# Fitting a nanobody to a greasy patch with a charged rim

A site that mixes oily and charged groups poses an awkward chemical problem. A binder has to cover the hydrophobic side chains closely, while leaving the neighbouring polar groups either a partner or access to water. The target here, 4a-hydroxytetrahydrobiopterin dehydratase from Synechococcales, has such a site, where a helix and a strand present leucine, isoleucine and phenylalanine among arginines and acidic residues.

All structures and binding changes described here are computer predictions, not laboratory observations.

Target sequence: MEQPWTKRQRPDRLERRIEFADYESTRLFLERLNELSEQHQRYPDISFGRTYVNLTLRAEPDDNPLGDAEFSFATAVDALGN

Starting nanobody: DVQLVESGGGLVQPGGSLRLSCAASGRLSEGYFVGWFRQAPGKEREFIGAISRFVGLKYYALSEKGRFTISRDNSKNTLYLQMNSLRPEDTAVYYCAAFSRLSWRDPGRAYWGQGTLVTVSS

Predicted structure:
């Protein structure tokens, strides 16, 4: 029931925080995220610490509404983080 | 506080190469990125690429993929930008920056170097 991504406005975007048990899990996720970004040609904003990653997805070009490309990528990201 | 000092800019002919250096001093937290931006006269600052300090992953803007390479020397706390196949439109002031959020455009809050001028001209 919990929504893993939060929709925000001004600009329209999806935000997600993912927590990990340890540094190695965080590092592996970031490596897999880079691979996923290349596959989808979709590049989220990233901030992170040793055991967490914060992601933001926005439409391209700027100010476009969120669409299928963003939601599809968000779903693929969810599969990485479990 | 963090200080960043760029060097290596200058005049180069089209088709040439140039390597920029960014010497960093001070302490950065584990989640920081260090990267390169540029700004041509009358244009917005443009992201080139960055390395995450903690995990060592590299991030490049799509438009610069293939011509520019970022690397670092951890023993000297130095970031490099290797620029190949230079074009007149690459003429800009190049900045080193340290920031905690990779936005692929504007890092928001960041520590900035003073910049180094690169001129690509016949």
């Amino acid at each position: 029931m919990e929504q893993p991504w939060t929709k925000r406005q001004r600009p329209d975007r999806l935000e997600r925080r993912i927590e990990f048990a340890d540094y190695e899990s965080t590092r592996l996720f970031l490596e897999r995220l880079n691979e996923l970004s290349e596959q989808h040609q979709r590049y989220p904003d990233i901030s992170f610490g040793r055991t967490y990653v914060n992601l933001t997805l926005r439409a391209e070009p700027d100010d476009n509404p969120l669409g299928d490309a963003e939601f599809s990528f968000a779903t693929a990201v969810d599969a990485l983080g479990n | 506080d963090v200080q960043l000092v760029e060097s290596g800019g200058g005049l180069v002919q089209p088709g040439g190469s140039l390597r920029l250096s960014c010497a960093a001093s001070g302490r950065l937290s584990e989640g920081y990125f260090v990267g390169w931006f540029r700004q041509a006269p009358g244009k917005e600052r443009e992201f080139i690429g960055a390395i995450s300090r903690f995990v060592g992953l590299k991030y490049y803007a799509l438009s610069e993929k293939g011509r520019f390479t970022i690397s670092r020397d951890n023993s000297k706390n130095t970031l490099y930008l290797q620029m190949n196949s230079l074009r007149p439109e690459d003429t800009a002031v190049y900045y080193c920056a340290a920031f905690s959020r990779l936005s692929w455009r504007d890092p928001g809050r960041a520590y900035w170097g003073q910049g180094t001028l690169v001129t690509v001209s016949s």

Residues are numbered sequentially along each chain, without an antibody numbering scheme. All three of the nanobody's binding loops meet the target. CDR1 and CDR2 gather around target F48, while CDR3 runs along target D45 and I46 and reaches an acidic loop. A script picks the mutations, and each variant is built on and compared with the incumbent, the best design so far.

Q: What does E30Q/L102W, in CDR1 and CDR3, do?

A: Predicted binding is weaker. In the starting design, binder E30 forms a salt bridge with target R50, and the backbone of binder L102 hydrogen-bonds to that of target I46. Glutamine removes the charge and tryptophan adds bulk beside the backbone pairing, so either could be responsible. The variant cannot be placed reliably on the target, leaving its own contacts unknown.

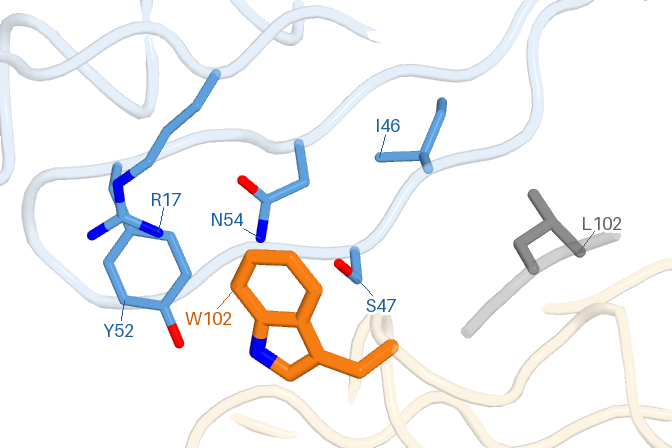
L102W is laid onto the incumbent's pose, with the old side chain gray, the new one orange, and target R17, I46, S47, Y52 and N54 blue. Each close-up shows one of several predicted models, with close polar atoms joined by dashes; the text counts only contacts that most of the models share.

Q: How does G31M, in CDR1, fare?

A: Predicted affinity falls sharply. Binder G31 only grazes target F48, and no dependable binding geometry emerges with methionine. A long side chain may not fit here, or it may change the shape of the loop.

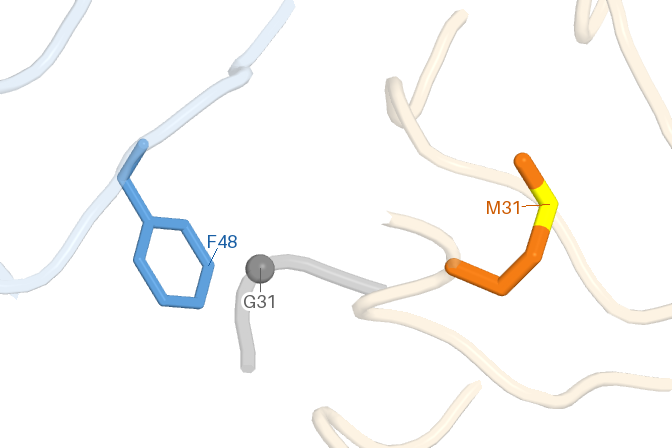
G31M is overlaid on the incumbent's pose beside target F48.

Q: What about V55I/L57D in CDR2?

A: This variant is predicted to bind much more weakly, and its position is uncertain. Binder V55 normally rests against target R27, L30 and F48, and binder L57 against target L30 and E31. Aspartate would put a negative charge beside a leucine and a glutamate, a plausible mismatch, though isoleucine's extra carbon could also matter.

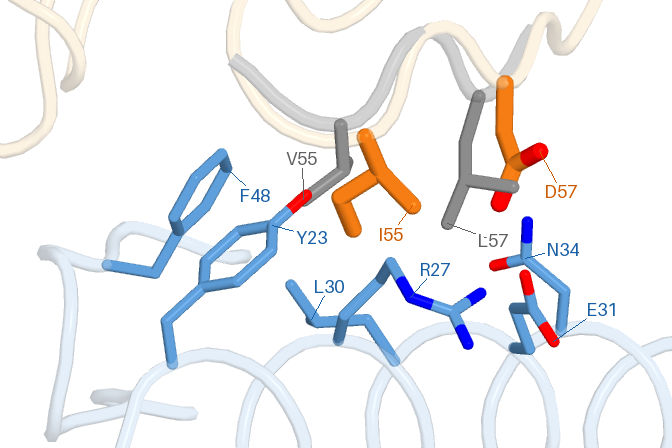
V55I/L57D is superimposed on the incumbent's pose, with target Y23, R27, L30, E31, N34 and F48.

Q: What happens with R105Q in CDR3?

A: The modelled interface deteriorates badly. Binder R105 makes salt bridges with target E60 and D62, despite lying near the positive target R58. The variant has no trustworthy placement, but neutral glutamine cannot form those bridges, which suggests that attraction to the acidic loop outweighs the nearby repulsion.

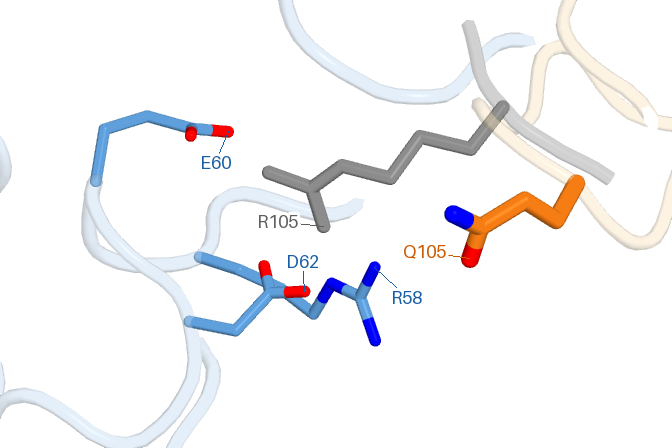
R105Q is laid onto the incumbent's pose near target R58, E60 and D62.

Q: How does F33I/Y59T, spanning CDR1 and CDR2, compare?

A: Predicted binding is far weaker. Binder F33 lies against target I46 and F48, while binder Y59 lightly brushes target N34 and I46. Removing both rings probably leaves the hydrophobic strand residues less well covered, although the new complex is too uncertain to confirm this.

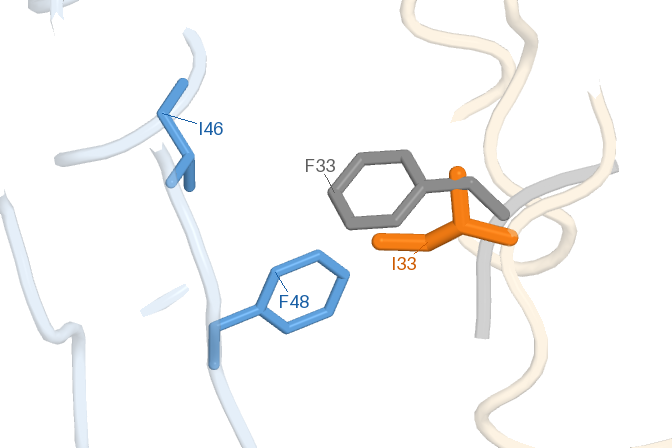
F33I is overlaid on the incumbent's pose with target I46 and F48.

Q: What comes of G31Q/F54S, in the same two loops?

A: Predicted affinity falls. Binder F54 nestles among target Y23, F48 and R50, and small, polar serine would supply little of that packing. Glutamine also adds length where glycine skimmed target F48. The effects cannot be separated, and the variant's contacts are unresolved.

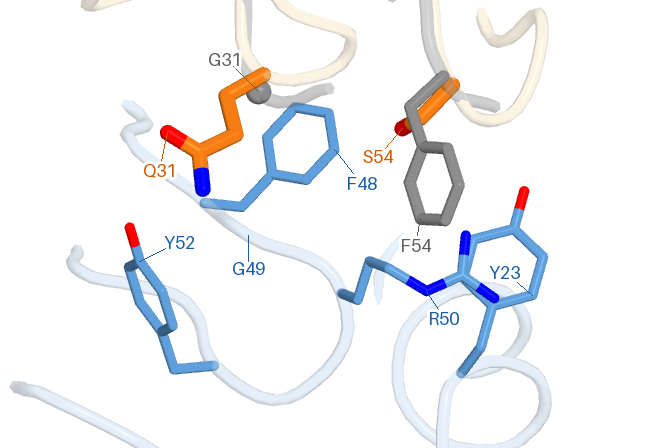
G31Q/F54S is shown with target Y23, F48, G49, R50 and Y52.

Q: What does L102Y do in CDR3?

A: Predicted binding weakens greatly, with no well-defined complex. Tyrosine has the same backbone groups that leucine uses to hydrogen-bond with target I46, so that contact alone does not explain the loss. Perhaps the rigid ring keeps the backbones from lining up.

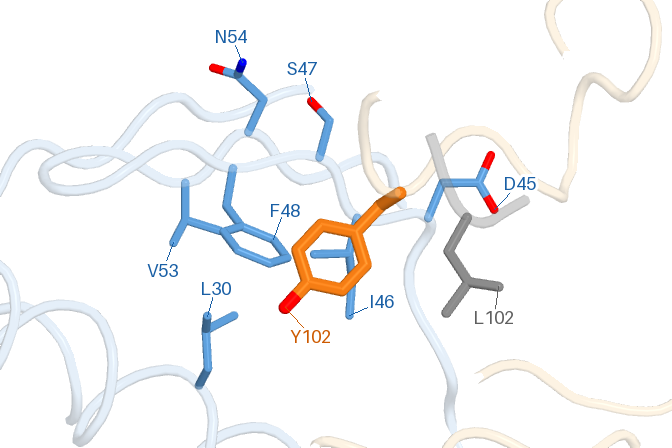
L102Y is laid onto the incumbent's pose among target L30, D45, I46, S47, F48, V53 and N54.

Q: And V55Y/L102V, in CDR2 and CDR3?

A: The modelled interface deteriorates severely. Tyrosine may overfill valine's place against target R27, L30 and F48, while a valine at binder position 102 branches right beside the backbone that pairs with target I46. Without a reliable structure, both explanations are guesses.

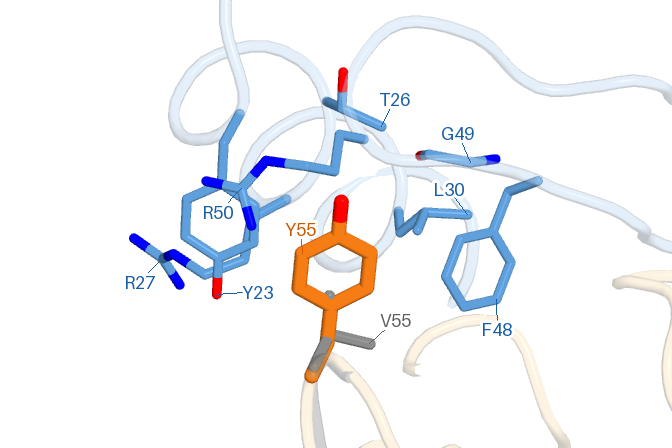
V55Y is superimposed on the incumbent's pose, with target Y23, T26, R27, L30, F48, G49 and R50.

Q: What is the effect of D106S in CDR3?

A: Predicted affinity is about the same. Neither aspartate nor serine makes a lasting contact with the target, so this charge seems dispensable, unlike that of its neighbour, binder R105. The mutation is not kept.

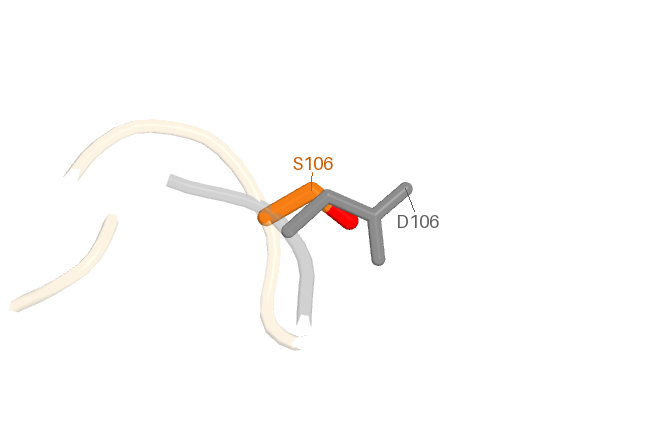
D106S is shown with no target residue close enough to draw.

Q: How does L102E, in CDR3, turn out?

A: The variant is predicted to bind far more weakly and finds no convincing placement. Glutamate brings a charge next to the backbone hydrogen bond with target I46. The cost of stripping water from a carboxylate may be the problem, or the loop may need leucine to hold its shape.

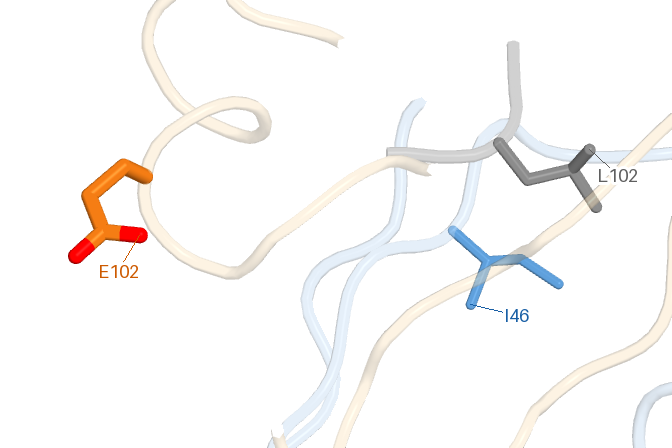
L102E is overlaid on the incumbent's pose beside target I46.

Q: What about G31F/K58L, in CDR1 and CDR2?

A: Predicted affinity drops steeply. The original contacts are faint, binder G31 with target F48 and binder K58 with target N34, and the new ones are unknown, so they explain little. Excess bulk at position 31 would agree with G31M, but losing the lysine may contribute.

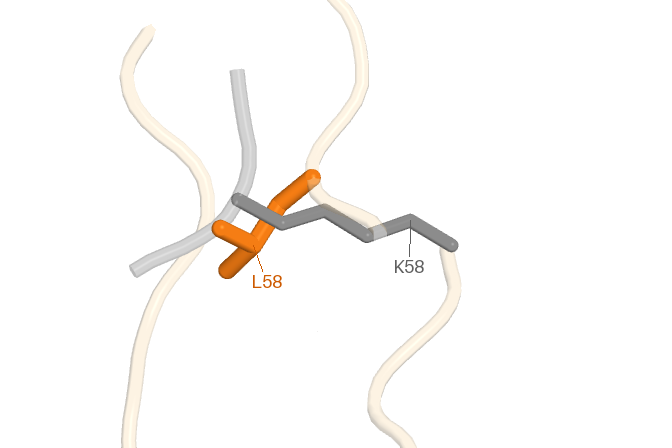
K58L is laid onto the incumbent's pose, with no target residue near enough to draw.

Q: What does G31F/S103G, in CDR1 and CDR3, give?

A: Predicted binding is again much weaker, with an unsettled geometry. Binder S103 sits against target D45, and glycine removes its side chain and may loosen the loop. The recurring G31F is a suspect, although it is not tested alone.

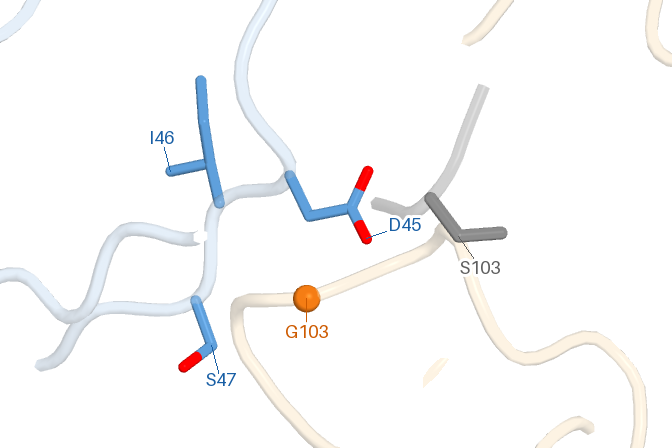
S103G is superimposed on the incumbent's pose near target D45, I46 and S47.

Q: How does Y59L/W104I, in CDR2 and CDR3, fare?

A: Predicted binding is essentially unchanged. Binder W104 leans on target Y43, a contact that isoleucine gives up. Meanwhile binder L59 reaches that tyrosine, where Y59 only brushed target N34 and I46, so one contact may replace the other.

Nearby, binder F54 gains a backbone hydrogen bond to target Y23 but loses its packing against target Y23 and R50, and binder L57 shifts from target E31 to N34. The starting design remains the incumbent.

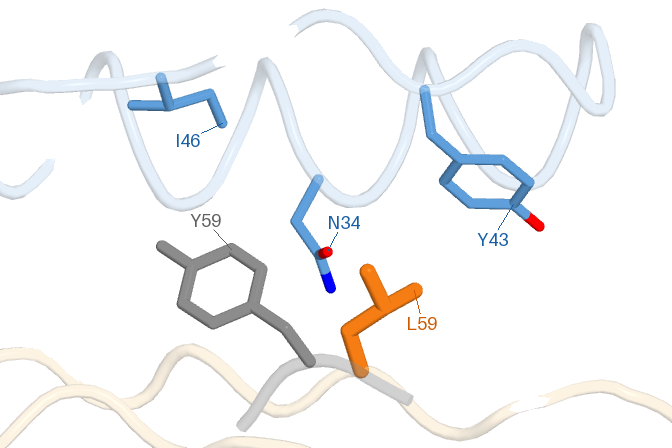
Y59L is shown with target N34, Y43 and I46.

Q: What happens with F33W/F54R, in CDR1 and CDR2?

A: The modelled interface deteriorates greatly, and the new contacts cannot be assigned. Both original phenylalanines touch target F48. Tryptophan may crowd that cluster, while arginine would bring a positive charge close to target R50.

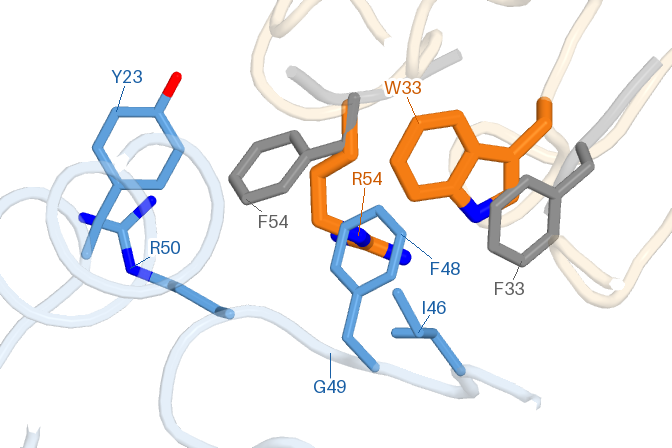
F33W/F54R is shown with target Y23, I46, F48, G49 and R50.

Q: And F54W/L57N, both in CDR2?

A: Predicted affinity falls a long way. Tryptophan may be too large for phenylalanine's place among target Y23, F48 and R50, and asparagine is a polar substitute for the leucine against target L30 and E31. The complex is too poorly defined to tell which matters more.

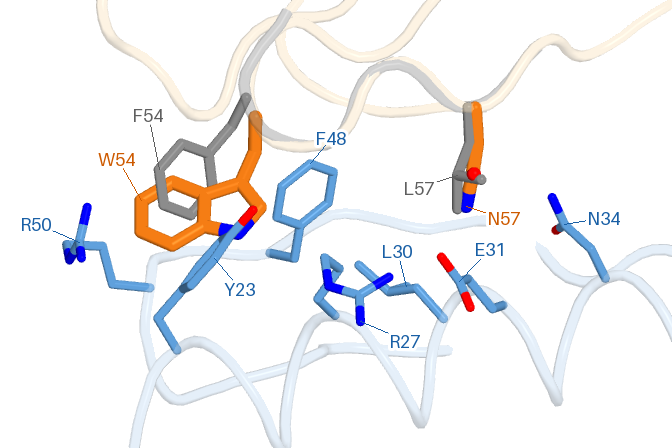
F54W/L57N is overlaid on the incumbent's pose with target Y23, R27, L30, E31, N34, F48 and R50.

Q: What comes of F54L/S103T, in CDR2 and CDR3?

A: This variant is predicted to bind much more tightly and becomes the incumbent. Binder L54 keeps the packing against target Y23, F48 and R50 and adds a backbone hydrogen bond to Y23. Binder T103 rests against target D45, as serine did.

Leucine is hydrophobic but smaller than phenylalanine, which may allow both the bond and the packing, whereas Y59L/W104I traded one for the other. Threonine favors an extended backbone and could steady the adjacent pairing with target I46. Neither mutation is tested alone, so the credit belongs to the pair, and both are carried forward.

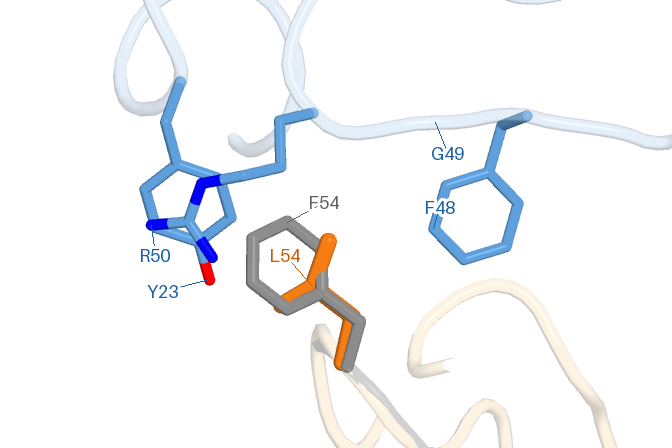
F54L is shown with target Y23, F48, G49 and R50.

Q: What does R101H, in CDR3, do to the new incumbent?

A: Predicted affinity holds roughly level. Binder R101 forms a salt bridge with target D45, hydrogen-bonds to target T56 and touches target S47, while histidine retains only the S47 contact. The lost interactions may barely repay the cost of displacing water and immobilizing a long side chain. Arginine stays.

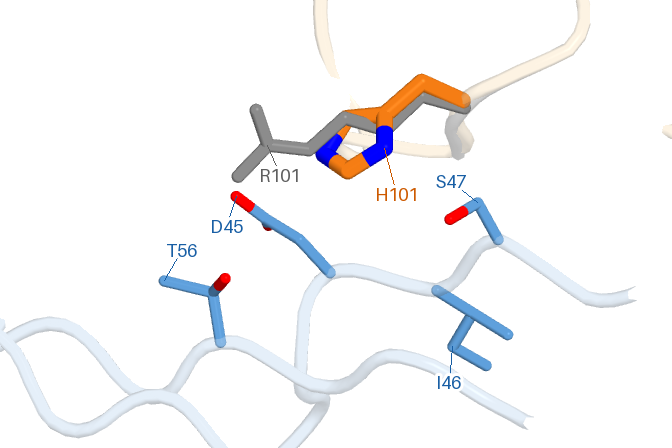
R101H is shown with target D45, I46, S47 and T56.

Q: How does L102W, in CDR3, fare alone?

A: Predicted binding is far weaker, with no reliable placement. Tryptophan is therefore harmful in this incumbent without any help from E30Q. As with tyrosine, a large ring may disturb the backbone pairing with target I46.

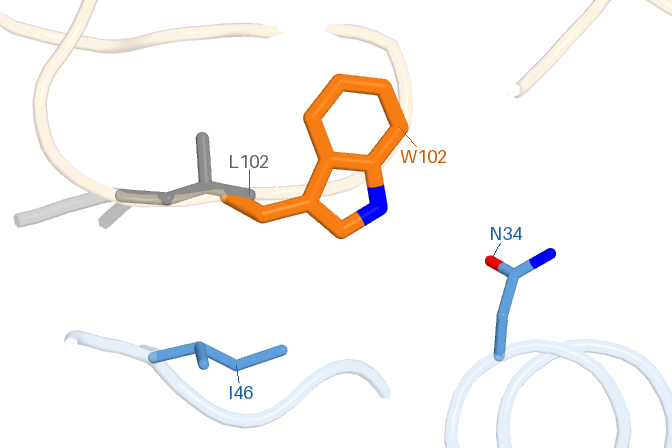
L102W is shown with target N34 and I46.

Q: What about G31N in CDR1?

A: Predicted affinity rises, and the mutation is kept. Glycine grazed target F48, and asparagine lightly touches target Y52 as well. Elsewhere, binder L54 gains contact with target G49, while binder framework residue L62 loses contact with target Y43. These small shifts do not clearly explain the gain. Asparagine is compact and tolerates backbone angles otherwise typical of glycine, so it may suit the loop better than methionine, glutamine or phenylalanine, though those were tried on the starting design.

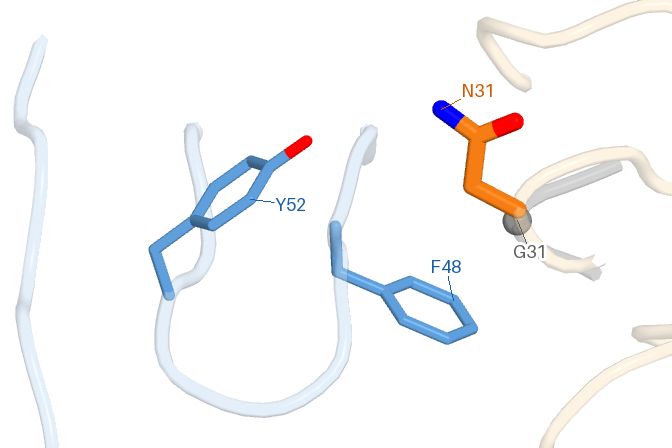
G31N is shown with target F48 and Y52.

The best design overall is G31N/F54L/S103T. Its interface is modelled with confidence, and its predicted binding is far stronger than that of the starting nanobody.

Final sequence: DVQLVESGGGLVQPGGSLRLSCAASGRLSENYFVGWFRQAPGKEREFIGAISRLVGLKYYALSEKGRFTISRDNSKNTLYLQMNSLRPEDTAVYYCAAFSRLTWRDPGRAYWGQGTLVTVSS

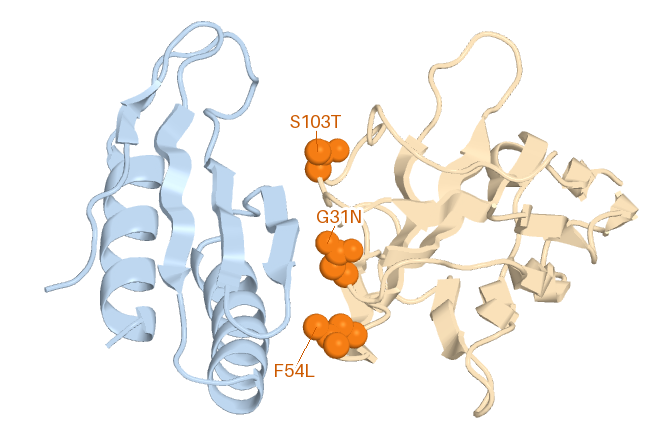
The whole final complex has the target in pale blue, the binder in pale orange and the side chains that differ from the start as orange spheres.

For this target, the predictions favor closely fitted hydrophobic cover over F48 and the neighbouring helix, supplied by binder F33, L54, V55 and L57, with the small S52 alongside. Leucine at position 54 paired with threonine at 103 gives the large gain. Variants that put bigger rings or polar groups at those hydrophobic positions all lose ground, though each carries a second mutation.

Along the strand, the predictions favor backbone pairing between binder position 102 and target I46, with leucine there and no aromatic ring or glutamate. At the rim, they favor keeping binder R105 by the acidic loop, where it finally bridges to target D62. Binder E30 also retains its salt bridge to target R50, although its value is never isolated. Binder positions 101 and 106, and 59 and 104 together, tolerate the substitutions tried. At position 31 the predictions favor compact asparagine and argue against long or bulky side chains, even though that position has so little contact with the target.